How substitutions in a nanobody change its predicted grip on an acyl carrier protein

The target is an acyl carrier protein from a Rhodospirillaceae bacterium, a small helical protein of the kind that carries growing fatty acyl chains. The binder is a nanobody, a single antibody domain that reaches its target mostly through three loops, CDR1, CDR2 and CDR3. Both chains are numbered sequentially from their first residue.

Target sequence: MTPTETISVMSLKKLTDLFRETFEDESLVLRPDLTARDVEKWDSFNHISLVIGIETIFDITLTTKEISAMGNVGDLIACLQGKDIDIAWGKDRF

Starting nanobody: QVQLQESGGGLVQAGGSLRLSCAASGQTSSIPLVGWFRQAPGKEREFVALIIRKGDSTYYADSVQGRFTISRDNAETTVYLQMNSLKPEDTAVYYCAAETFSLGGNFRQKLYWGQGTQVTVSS

In silico complex, binder last:
Amino acid sequence: MTPTETISVMSLKKLTDLFRETFEDESLVLRPDLTARDVEKWDSFNHISLVIGIETIFDITLTTKEISAMGNVGDLIACLQGKDIDIAWGKDRF
Amino acid sequence: QVQLQESGGGLVQAGGSLRLSCAASGQTSSIPLVGWFRQAPGKEREFVALIIRKGDSTYYADSVQGRFTISRDNAETTVYLQMNSLKPEDTAVYYCAAETFSLGGNFRQKLYWGQGTQVTVSS
Repeated sequence: MTPTETISVMSLKKLTDLFRETFEDESLVLRPDLTARDVEKWDSFNHISLVIGIETIFDITLTTKEISAMGNVGDLIACLQGKDIDIAWGKDRF
Repeated sequence: QVQLQESGGGLVQAGGSLRLSCAASGQTSSIPLVGWFRQAPGKEREFVALIIRKGDSTYYADSVQGRFTISRDNAETTVYLQMNSLKPEDTAVYYCAAETFSLGGNFRQKLYWGQGTQVTVSS
């Protein structure tokens, strides 16, 4: 495992842990098509808490326009990649 | 450490107004997110309003949009909820909540709650 692959795996784990803590769901698994409708506790407070948490763990700023354009977690990952965050969906390993 | 104390609750007739206050105390840490929640008897606690320290952005539940206004004082230690055009359905215990974030080694979210203040709206 290269250093770049290790960072990408850890970034996805950080994001997953943030989602689980924010929504109080230890079983939550991120997927590209995951939306707020798929998460029962995704209310306005937890939405903003999540955004602030993302800005904090990745040391970035998310604009209101960027946040409004996101329809799912796939869009979120793409937005983070556009800010030079080393994050990617893992390879399928079953 | 953050302590929150709500005040301003009471009995009011429908159509009336109340202003709730949430006073925060503690060490020197900033509080990036403060919100109000409410819980009516037999119901789950629900979101009412929030204010973000950065830019003073505010957000409201649909049920209170246009009637309630969240704000904070210049010292950033007290957050207010101005409640206008109150309805019997607004009867609940109102809770202030504050969320802090830290990266001291590992990322941590910490959510602090006040004790609550009763709001009763009679017809």

The target's site is mostly helical. Phe45, Ile48, Ile52 and Ile57 give it a greasy surface, Thr22, Ser44, Asn46, Ser49 and Thr56 add small polar groups, and Glu21 and Glu55 bring negative charge. In the starting model, the nanobody meets this surface with all three loops and with two framework residues, Phe37 and Phe47, which rest against the target's Phe45.

Each mutant below is compared with the parent, meaning the best design so far. The structures and the outcomes are all computed; no experiment has tested any of these effects.

The first mutant carries p.Leu50Tyr and p.Lys54Ser in CDR2 and p.Phe107Arg in CDR3. Its predicted grip on the target loosens greatly, so the parent stays. In the parent, Leu50 lies against the target's Phe45 and Ile48, Phe107 against Leu18, Gly53 and Ile57, and Lys54 lightly meets Thr61. The model finds no dependable placement for the mutant. One likely factor is the charge that Arg107 brings to a greasy patch, but the three substitutions are not separated.

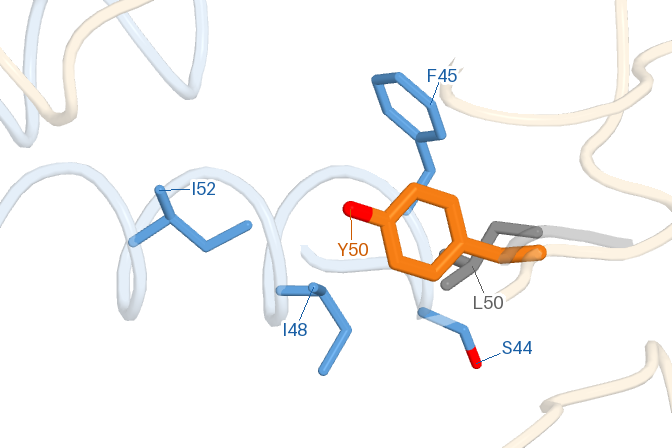
Close-up of p.Leu50Tyr laid onto the parent's pose, with the old side chain gray, the new one orange, and the target's Ser44, Phe45, Ile48 and Ile52 blue. Each close-up shows one of several predicted models, with close polar atoms joined by dashes; only those that persist from model to model count as bonds in the text.

The second mutant has one substitution, p.Val34Thr in CDR1. It appears to have no effect on predicted binding, and the parent is kept. Neither Val34 nor Thr34 makes a steady contact with the target, which probably explains why trading a greasy side chain for a polar one of similar size changes so little.

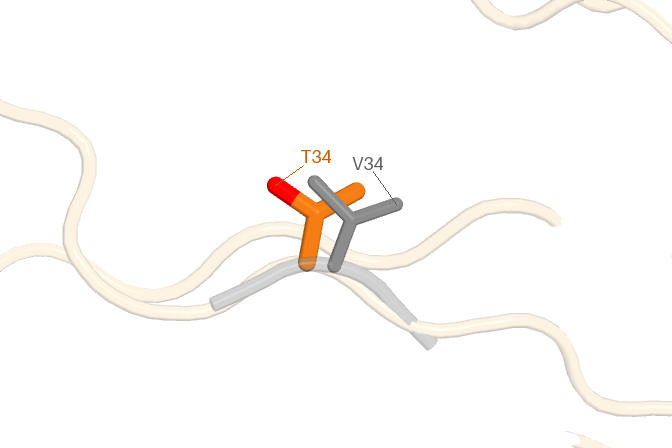
Close-up of p.Val34Thr, with no target residue near enough to be drawn.

Next come p.Val34Thr again, p.Phe107Leu and p.Arg108His, the last two in CDR3. This mutant shows better predicted binding and becomes the parent. Leu107 still touches the target's Gly53 and Ile57, and exchanges Leu18 for Thr56. His108, like Arg108, has no steady contact, while the binder's Leu33 gains one with Ile48. Since p.Val34Thr alone is neutral, the gain probably involves the CDR3 pair; a smaller greasy side chain at 107 may fit better, though His108's share is unknown.

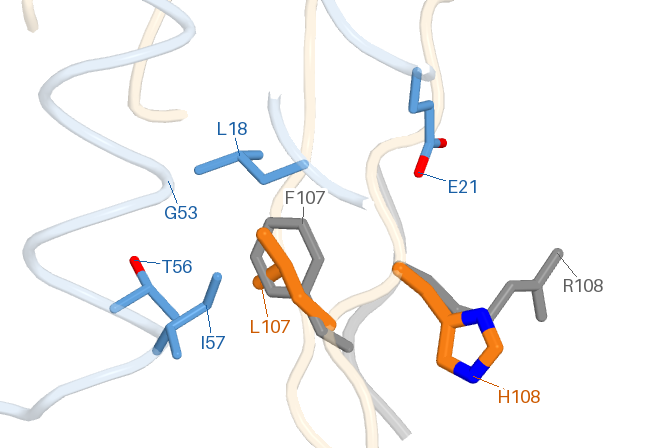
Close-up of p.Phe107Leu and p.Arg108His beside the target's Leu18, Glu21, Gly53, Thr56 and Ile57.

Another mutant combines p.Pro32Phe in CDR1, p.Ile52Met in CDR2 and p.Glu99Gln in CDR3. Here's what the trio does to this binder in the model: it lowers predicted affinity sharply, and the parent remains. Before the change, Pro32 meets the target's Ile52, the binder's own Ile52 meets Ile48, and Glu99 hydrogen-bonds to Ser49. Afterwards the docking is too uncertain to read. The bulk of Phe32 may be hard to accommodate, but any of the three could be responsible.

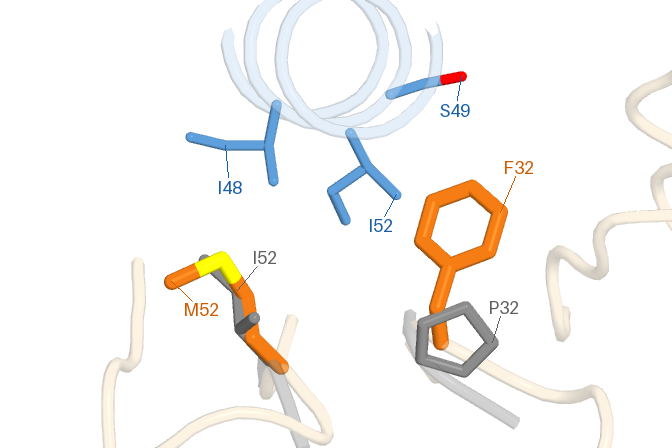
Close-up of p.Pro32Phe and p.Ile52Met laid onto the parent's pose, near the target's Ile48, Ser49 and Ile52.

The substitution p.Lys54Arg stands alone, in CDR2. Relative to the parent, this mutant is predicted to bind better, and it becomes the new parent. Lys54 only grazes the target's Thr61, whereas Arg54 forms a salt bridge with Glu55. The attraction between opposite charges is the likely reason for the predicted gain, and with no other change in the mutant, the credit belongs to this position.

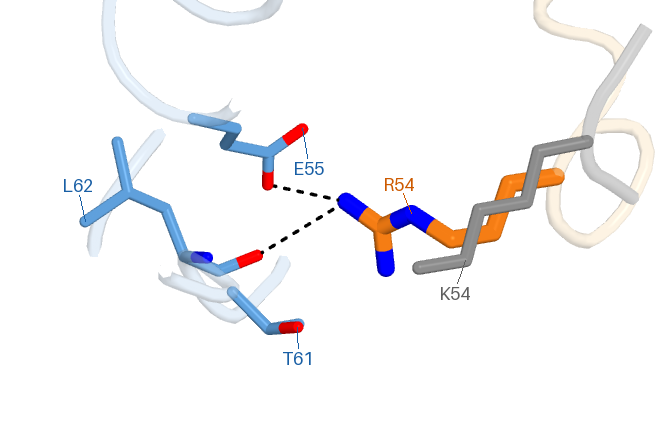
Close-up of p.Lys54Arg with the target's Glu55, Thr61 and Leu62.

In CDR1, p.Leu33Met is also tested by itself. In this mutant the modelled interaction with the target is greatly weakened, and the parent stays. Leu33 sits amid the target's Phe45, Ile48, Ser49 and Ile52, and with Met33 the model loses any settled arrangement. Both side chains are greasy, so greasiness alone seems not to be enough; the compact, branched shape of leucine may matter here.

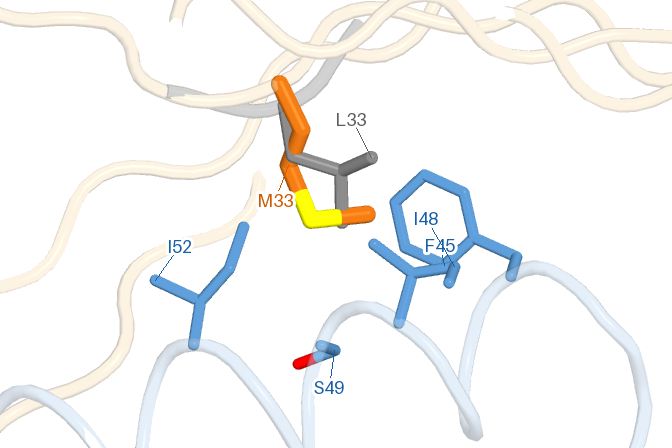
Close-up of p.Leu33Met among the target's Phe45, Ile48, Ser49 and Ile52.

The following mutant joins p.Leu33Ile in CDR1 with p.Leu50Ile and p.Tyr59Arg in CDR2. Its predicted grip on the target loosens greatly, leaving the parent in place. Leu33 and Leu50 both lie against the target's Phe45 and Ile48, and Tyr59 also rests on Ile48. None of these contacts can be trusted in the mutant. Isoleucine branches at a different point from leucine, which may disturb a close fit, but Arg59 could equally be at fault.

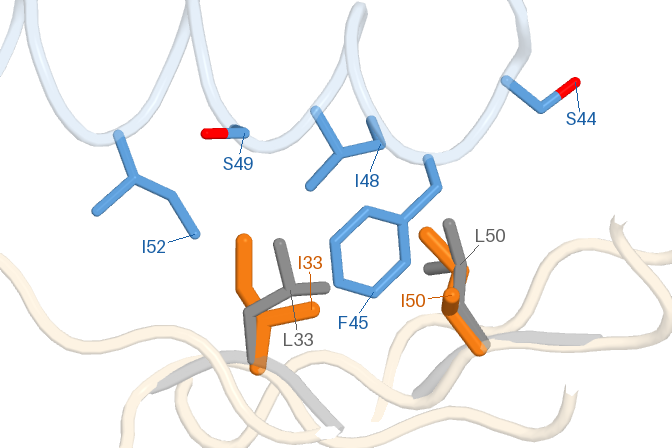
Close-up of p.Leu33Ile and p.Leu50Ile laid onto the parent's pose, with the target's Ser44, Phe45, Ile48, Ser49 and Ile52.

Now p.Gly55Asp in CDR2 is combined with p.Leu107Phe and p.Gln109Val in CDR3. The set appears to impair predicted binding, clearly but less drastically than the previous one, and the parent is kept. Asp55 meets nothing, as Gly55 did. Phe107 regains the target's Leu18 but gives up Gly53 and Thr56. Val109 keeps its backbone hydrogen bond to Glu21 and loses the side-chain bonds that Gln109 makes to Thr22 and Ser49. Although His108 gains a hydrogen bond to Glu21, the lost polar contacts may cost more.

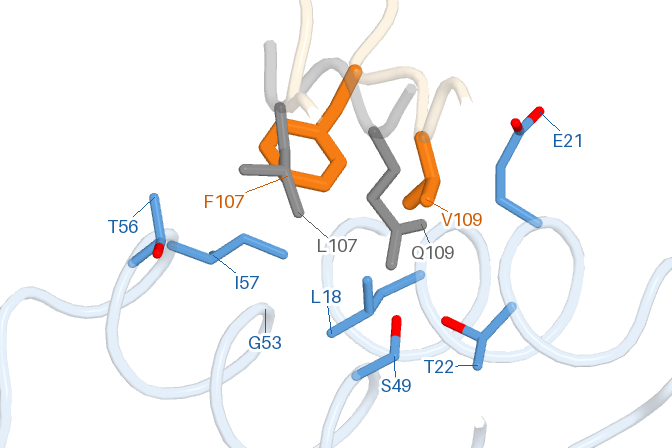
Close-up of p.Leu107Phe and p.Gln109Val with the target's Leu18, Glu21, Thr22, Ser49, Gly53, Thr56 and Ile57.

Three tyrosines arrive together in the next mutant: p.Gly35Tyr in CDR1, p.Leu50Tyr in CDR2 and p.Leu103Tyr in CDR3. It shows far poorer predicted binding, so the parent does not change. Gly35 and Leu103 have only light contact, with the target's Phe45 and Thr56 respectively, while Leu50 lies firmly against Phe45 and Ile48. The mutant has no reliable docked position. Added bulk at three points probably crowds the interface, though which tyrosine does the most harm is unclear.

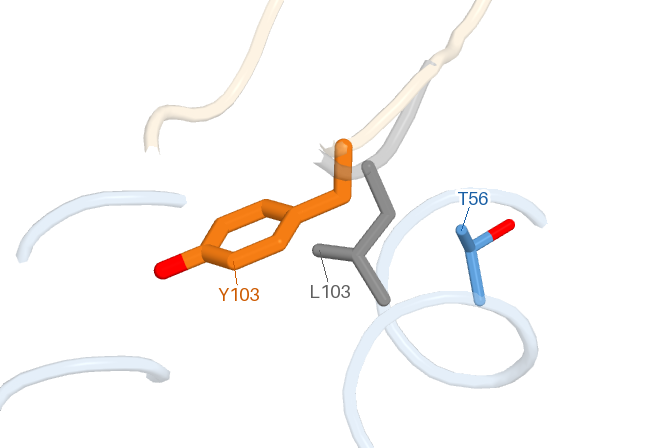
Close-up of p.Leu103Tyr laid onto the parent's pose, near the target's Thr56.

A further mutant carries p.Gly35Asp in CDR1 with p.Ser57Ala and p.Tyr59Phe in CDR2. Here's what they do to this binder: they lower predicted affinity by a large margin, and the parent stays. Ser57 has no steady contact to lose, Tyr59 rests on the target's Ile48, and Gly35 sits close to Phe45. The contacts of the mutant cannot be read. Asp35 would put a charge beside that greasy ring, a plausible cause, but not one isolated here.

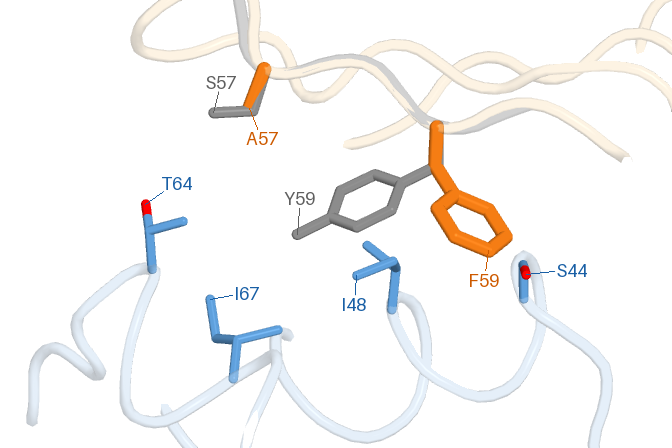
Close-up of p.Tyr59Phe and p.Ser57Ala laid onto the parent's pose, with the target's Ser44, Ile48, Thr64 and Ile67.

In CDR3, p.Gln109Val now appears on its own. Relative to the parent, this mutant is predicted to bind much worse, and it is not carried forward. The side chain of Gln109 hydrogen-bonds to the target's Thr22 and Ser49 and lies along Glu21, while its backbone also bonds to Glu21. Valine's side chain cannot form hydrogen bonds, which likely explains part of the loss, but the model offers no settled pose to confirm it.

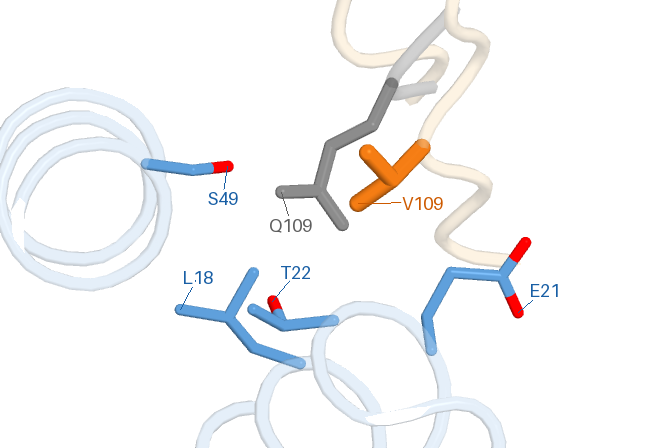
Close-up of p.Gln109Val with the target's Leu18, Glu21, Thr22 and Ser49.

The single substitution p.Asp56Gly falls in CDR2. In this mutant the predicted interaction with the target is preserved, neither better nor worse, and the parent is retained. Asp56 has no steady contact with the target and neither does Gly56, so removing the charged side chain probably takes nothing away from the interface.

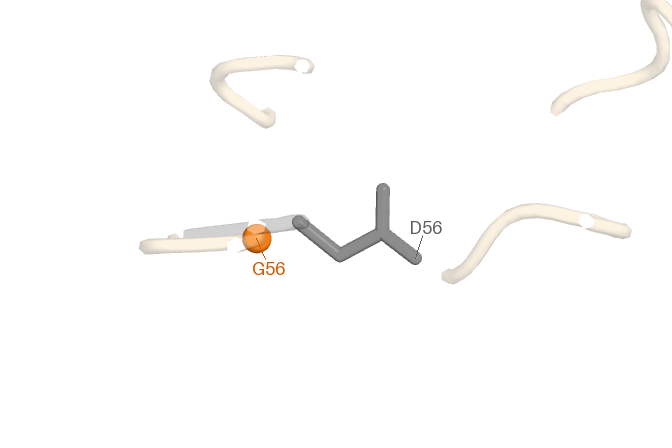
Close-up of p.Asp56Gly, where no target residue lies close enough to be drawn.

Two prolines feature in the next mutant, p.Leu33Pro in CDR1 and p.Leu111Pro in CDR3, along with p.Leu107Phe. The modelled grip on the target loosens greatly, and the parent stays. All three leucines make greasy contacts: Leu33 and Leu111 with the target's Phe45, and Leu107 with Gly53, Thr56 and Ile57. The mutant's own contacts cannot be resolved. Proline restricts the backbone, so the loops may no longer hold their shape, but the three effects remain entangled.

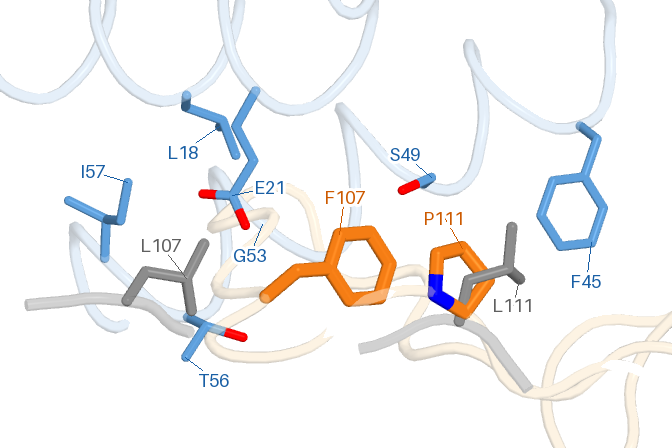
Close-up of p.Leu107Phe and p.Leu111Pro laid onto the parent's pose, with the target's Leu18, Glu21, Phe45, Ser49, Gly53, Thr56 and Ile57.

Standing alone in CDR3, p.Glu99Arg reverses a charge. It appears to improve predicted binding to the target, and the mutant becomes the parent. Glu99 has a single hydrogen bond, to the target's Ser49. Arg99 bonds to both Asn46 and Ser49 and also lies against Phe45. Gln109 loses its bond to Ser49 but keeps the one to Thr22. The longer arginine side chain can probably engage more of the surface at once.

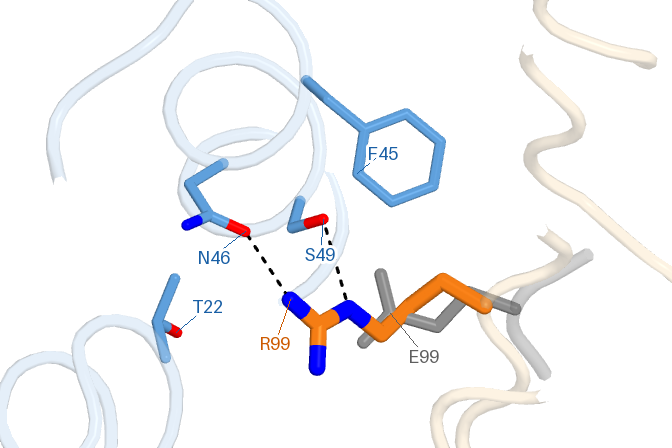
Close-up of p.Glu99Arg with the target's Thr22, Phe45, Asn46 and Ser49.

With Arg99 in place, p.Pro32Val in CDR1, p.Arg53Ser in CDR2 and p.Gln109Val in CDR3 are combined. This mutant shows better predicted binding and becomes the parent. Val32 has a lighter contact with the target's Ile52 than Pro32 had, and position 53 meets nothing before or after. Val109 again gives up the side-chain bond to Thr22 and keeps its backbone bond to Glu21. Arg99 now hydrogen-bonds to the backbone of Thr22, which may make up for the missing glutamine, though the other two substitutions could also contribute.

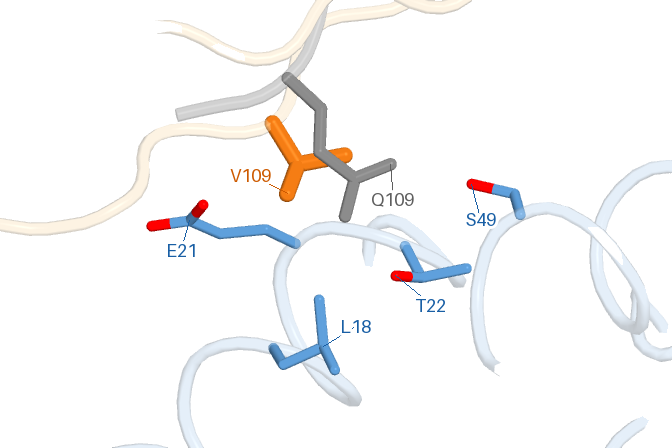
Close-up of p.Gln109Val with the target's Leu18, Glu21, Thr22 and Ser49.

Next, p.Leu50Trp and p.Gly55Asp in CDR2 join p.Thr100Val in CDR3. Here's what this set does to the binder in the model: it raises predicted affinity, and the mutant becomes the parent. Trp50 keeps Leu50's contacts with the target's Phe45 and Ile48, and its side chain adds a hydrogen bond to the backbone of Ser44. Positions 55 and 100 touch nothing, before or after. Tryptophan's large aromatic surface, together with its polar group, is a likely source of the gain, but it is not tested alone.

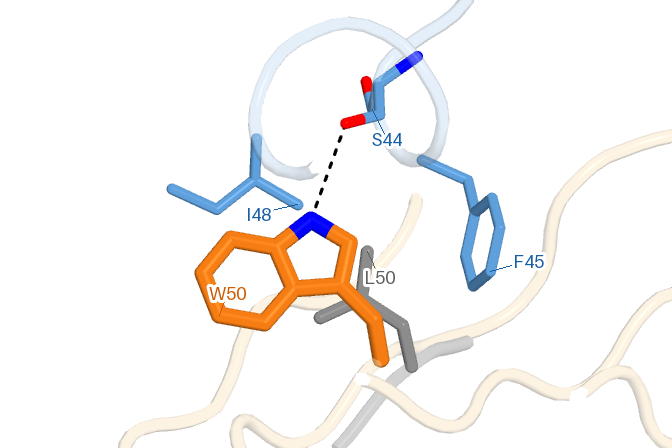
Close-up of p.Leu50Trp with the target's Ser44, Phe45 and Ile48.

Three CDR3 substitutions follow: p.Ala97Asn, p.Phe101Thr and p.Leu107Val. Relative to the parent, this mutant is predicted to bind far worse, and the parent is kept. The binder shifts on the target. Thr101 gives up Phe101's contacts with Ile52 and Gly53 for a light one with Thr56, Val107 keeps Ile57 but loses Gly53, and Arg99 moves off Phe45. Asn97 is near Phe45, as Ala97 was. Less greasy surface at 101 and 107 probably weakens the hold, without showing which matters more.

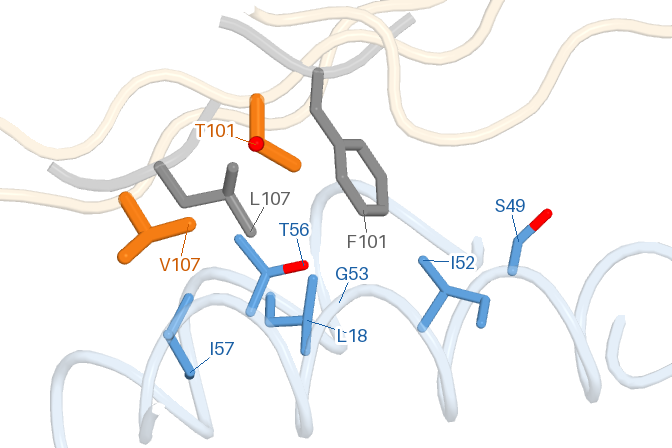
Close-up of p.Leu107Val and p.Phe101Thr with the target's Leu18, Ser49, Ile52, Gly53, Thr56 and Ile57.

Another mutant has p.Gly35Val in CDR1, p.Arg54Tyr in CDR2 and p.Val109Leu in CDR3. Its modelled interaction with the target is greatly weakened, and the parent remains. Arg54 holds the target's Glu55 through a salt bridge, Val109 lies along Glu21, and Gly35 only skims Phe45. No trustworthy contacts survive in the mutant. Tyrosine carries no positive charge to pair with Glu55, a probable part of the loss, while the added bulk at 35 and 109 may also count.

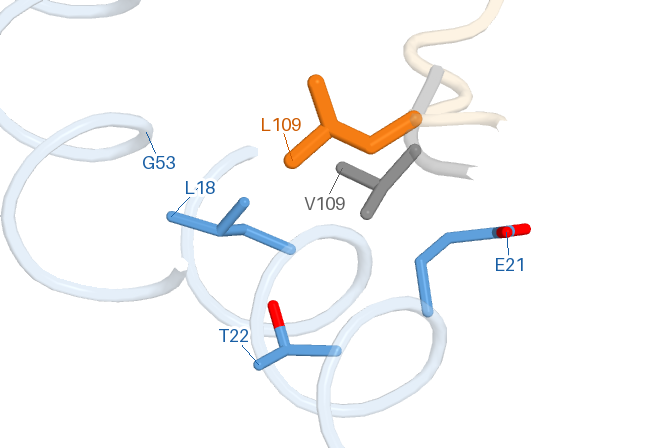
Close-up of p.Val109Leu with the target's Leu18, Glu21, Thr22 and Gly53.

In CDR2, p.Tyr59Lys is tried by itself. The mutant's predicted grip on the target neither tightens nor loosens, so the parent is retained. Tyr59 rests against the target's Ser44, and Lys59 meets the same residue more lightly. Trp50 gains another hydrogen bond to Ser44, which may offset the loss.

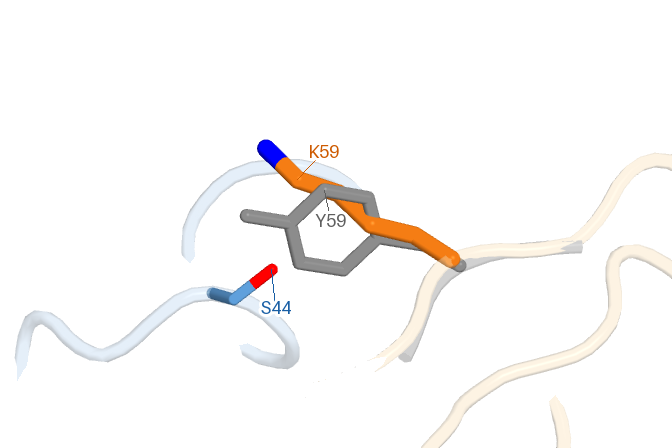
Close-up of p.Tyr59Lys with the target's Ser44.

The overall best design is therefore the mutant that introduced p.Leu50Trp, p.Gly55Asp and p.Thr100Val on top of the earlier gains. It is predicted to bind far better than the starting nanobody.

Final nanobody: QVQLQESGGGLVQAGGSLRLSCAASGQTSSIVLTGWFRQAPGKEREFVAWIISRDDSTYYADSVQGRFTISRDNAETTVYLQMNSLKPEDTAVYYCAARVFSLGGNLHVKLYWGQGTQVTVSS

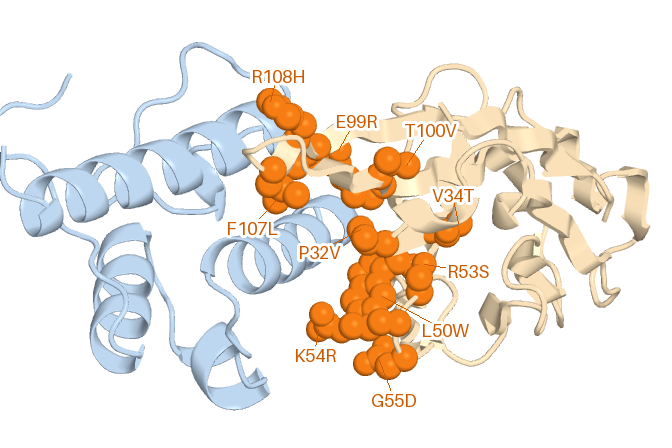
The whole final complex, with the target pale blue, the binder pale orange, and the side chains that differ from the start shown as orange spheres.

What does this target want from a binder? The predictions favor a greasy core facing the target's Phe45, Ile48, Ile52 and Ile57. Leucine at position 33 is the safest choice, since methionine alone is costly and isoleucine and proline fail in combinations. Position 50 favors tryptophan over leucine, while mutants with tyrosine or isoleucine there do badly, though in every case other changes came along. Leucine suits 107 better than the phenylalanine, valine or arginine tried, again always alongside other changes. Phe101 and Leu111 also look worth keeping.

Around that core, the predictions favor arginine at 54, to pair with the target's Glu55, and at 99, to reach Asn46, Ser49 and Thr22. Both gains come from single substitutions. Position 109 depends on its surroundings: valine is harmful beside Glu99 but acceptable in a mutant that has Arg99. Gly35 is best left small, as every mutant that enlarges it fares far worse, though never by that change alone. Positions 34 and 56, away from steady contact, tolerate the single changes tried, and 59 accepts lysine in the final setting. The main things to avoid are bulk or charge pressed against the greasy core, and proline in the contacting loops.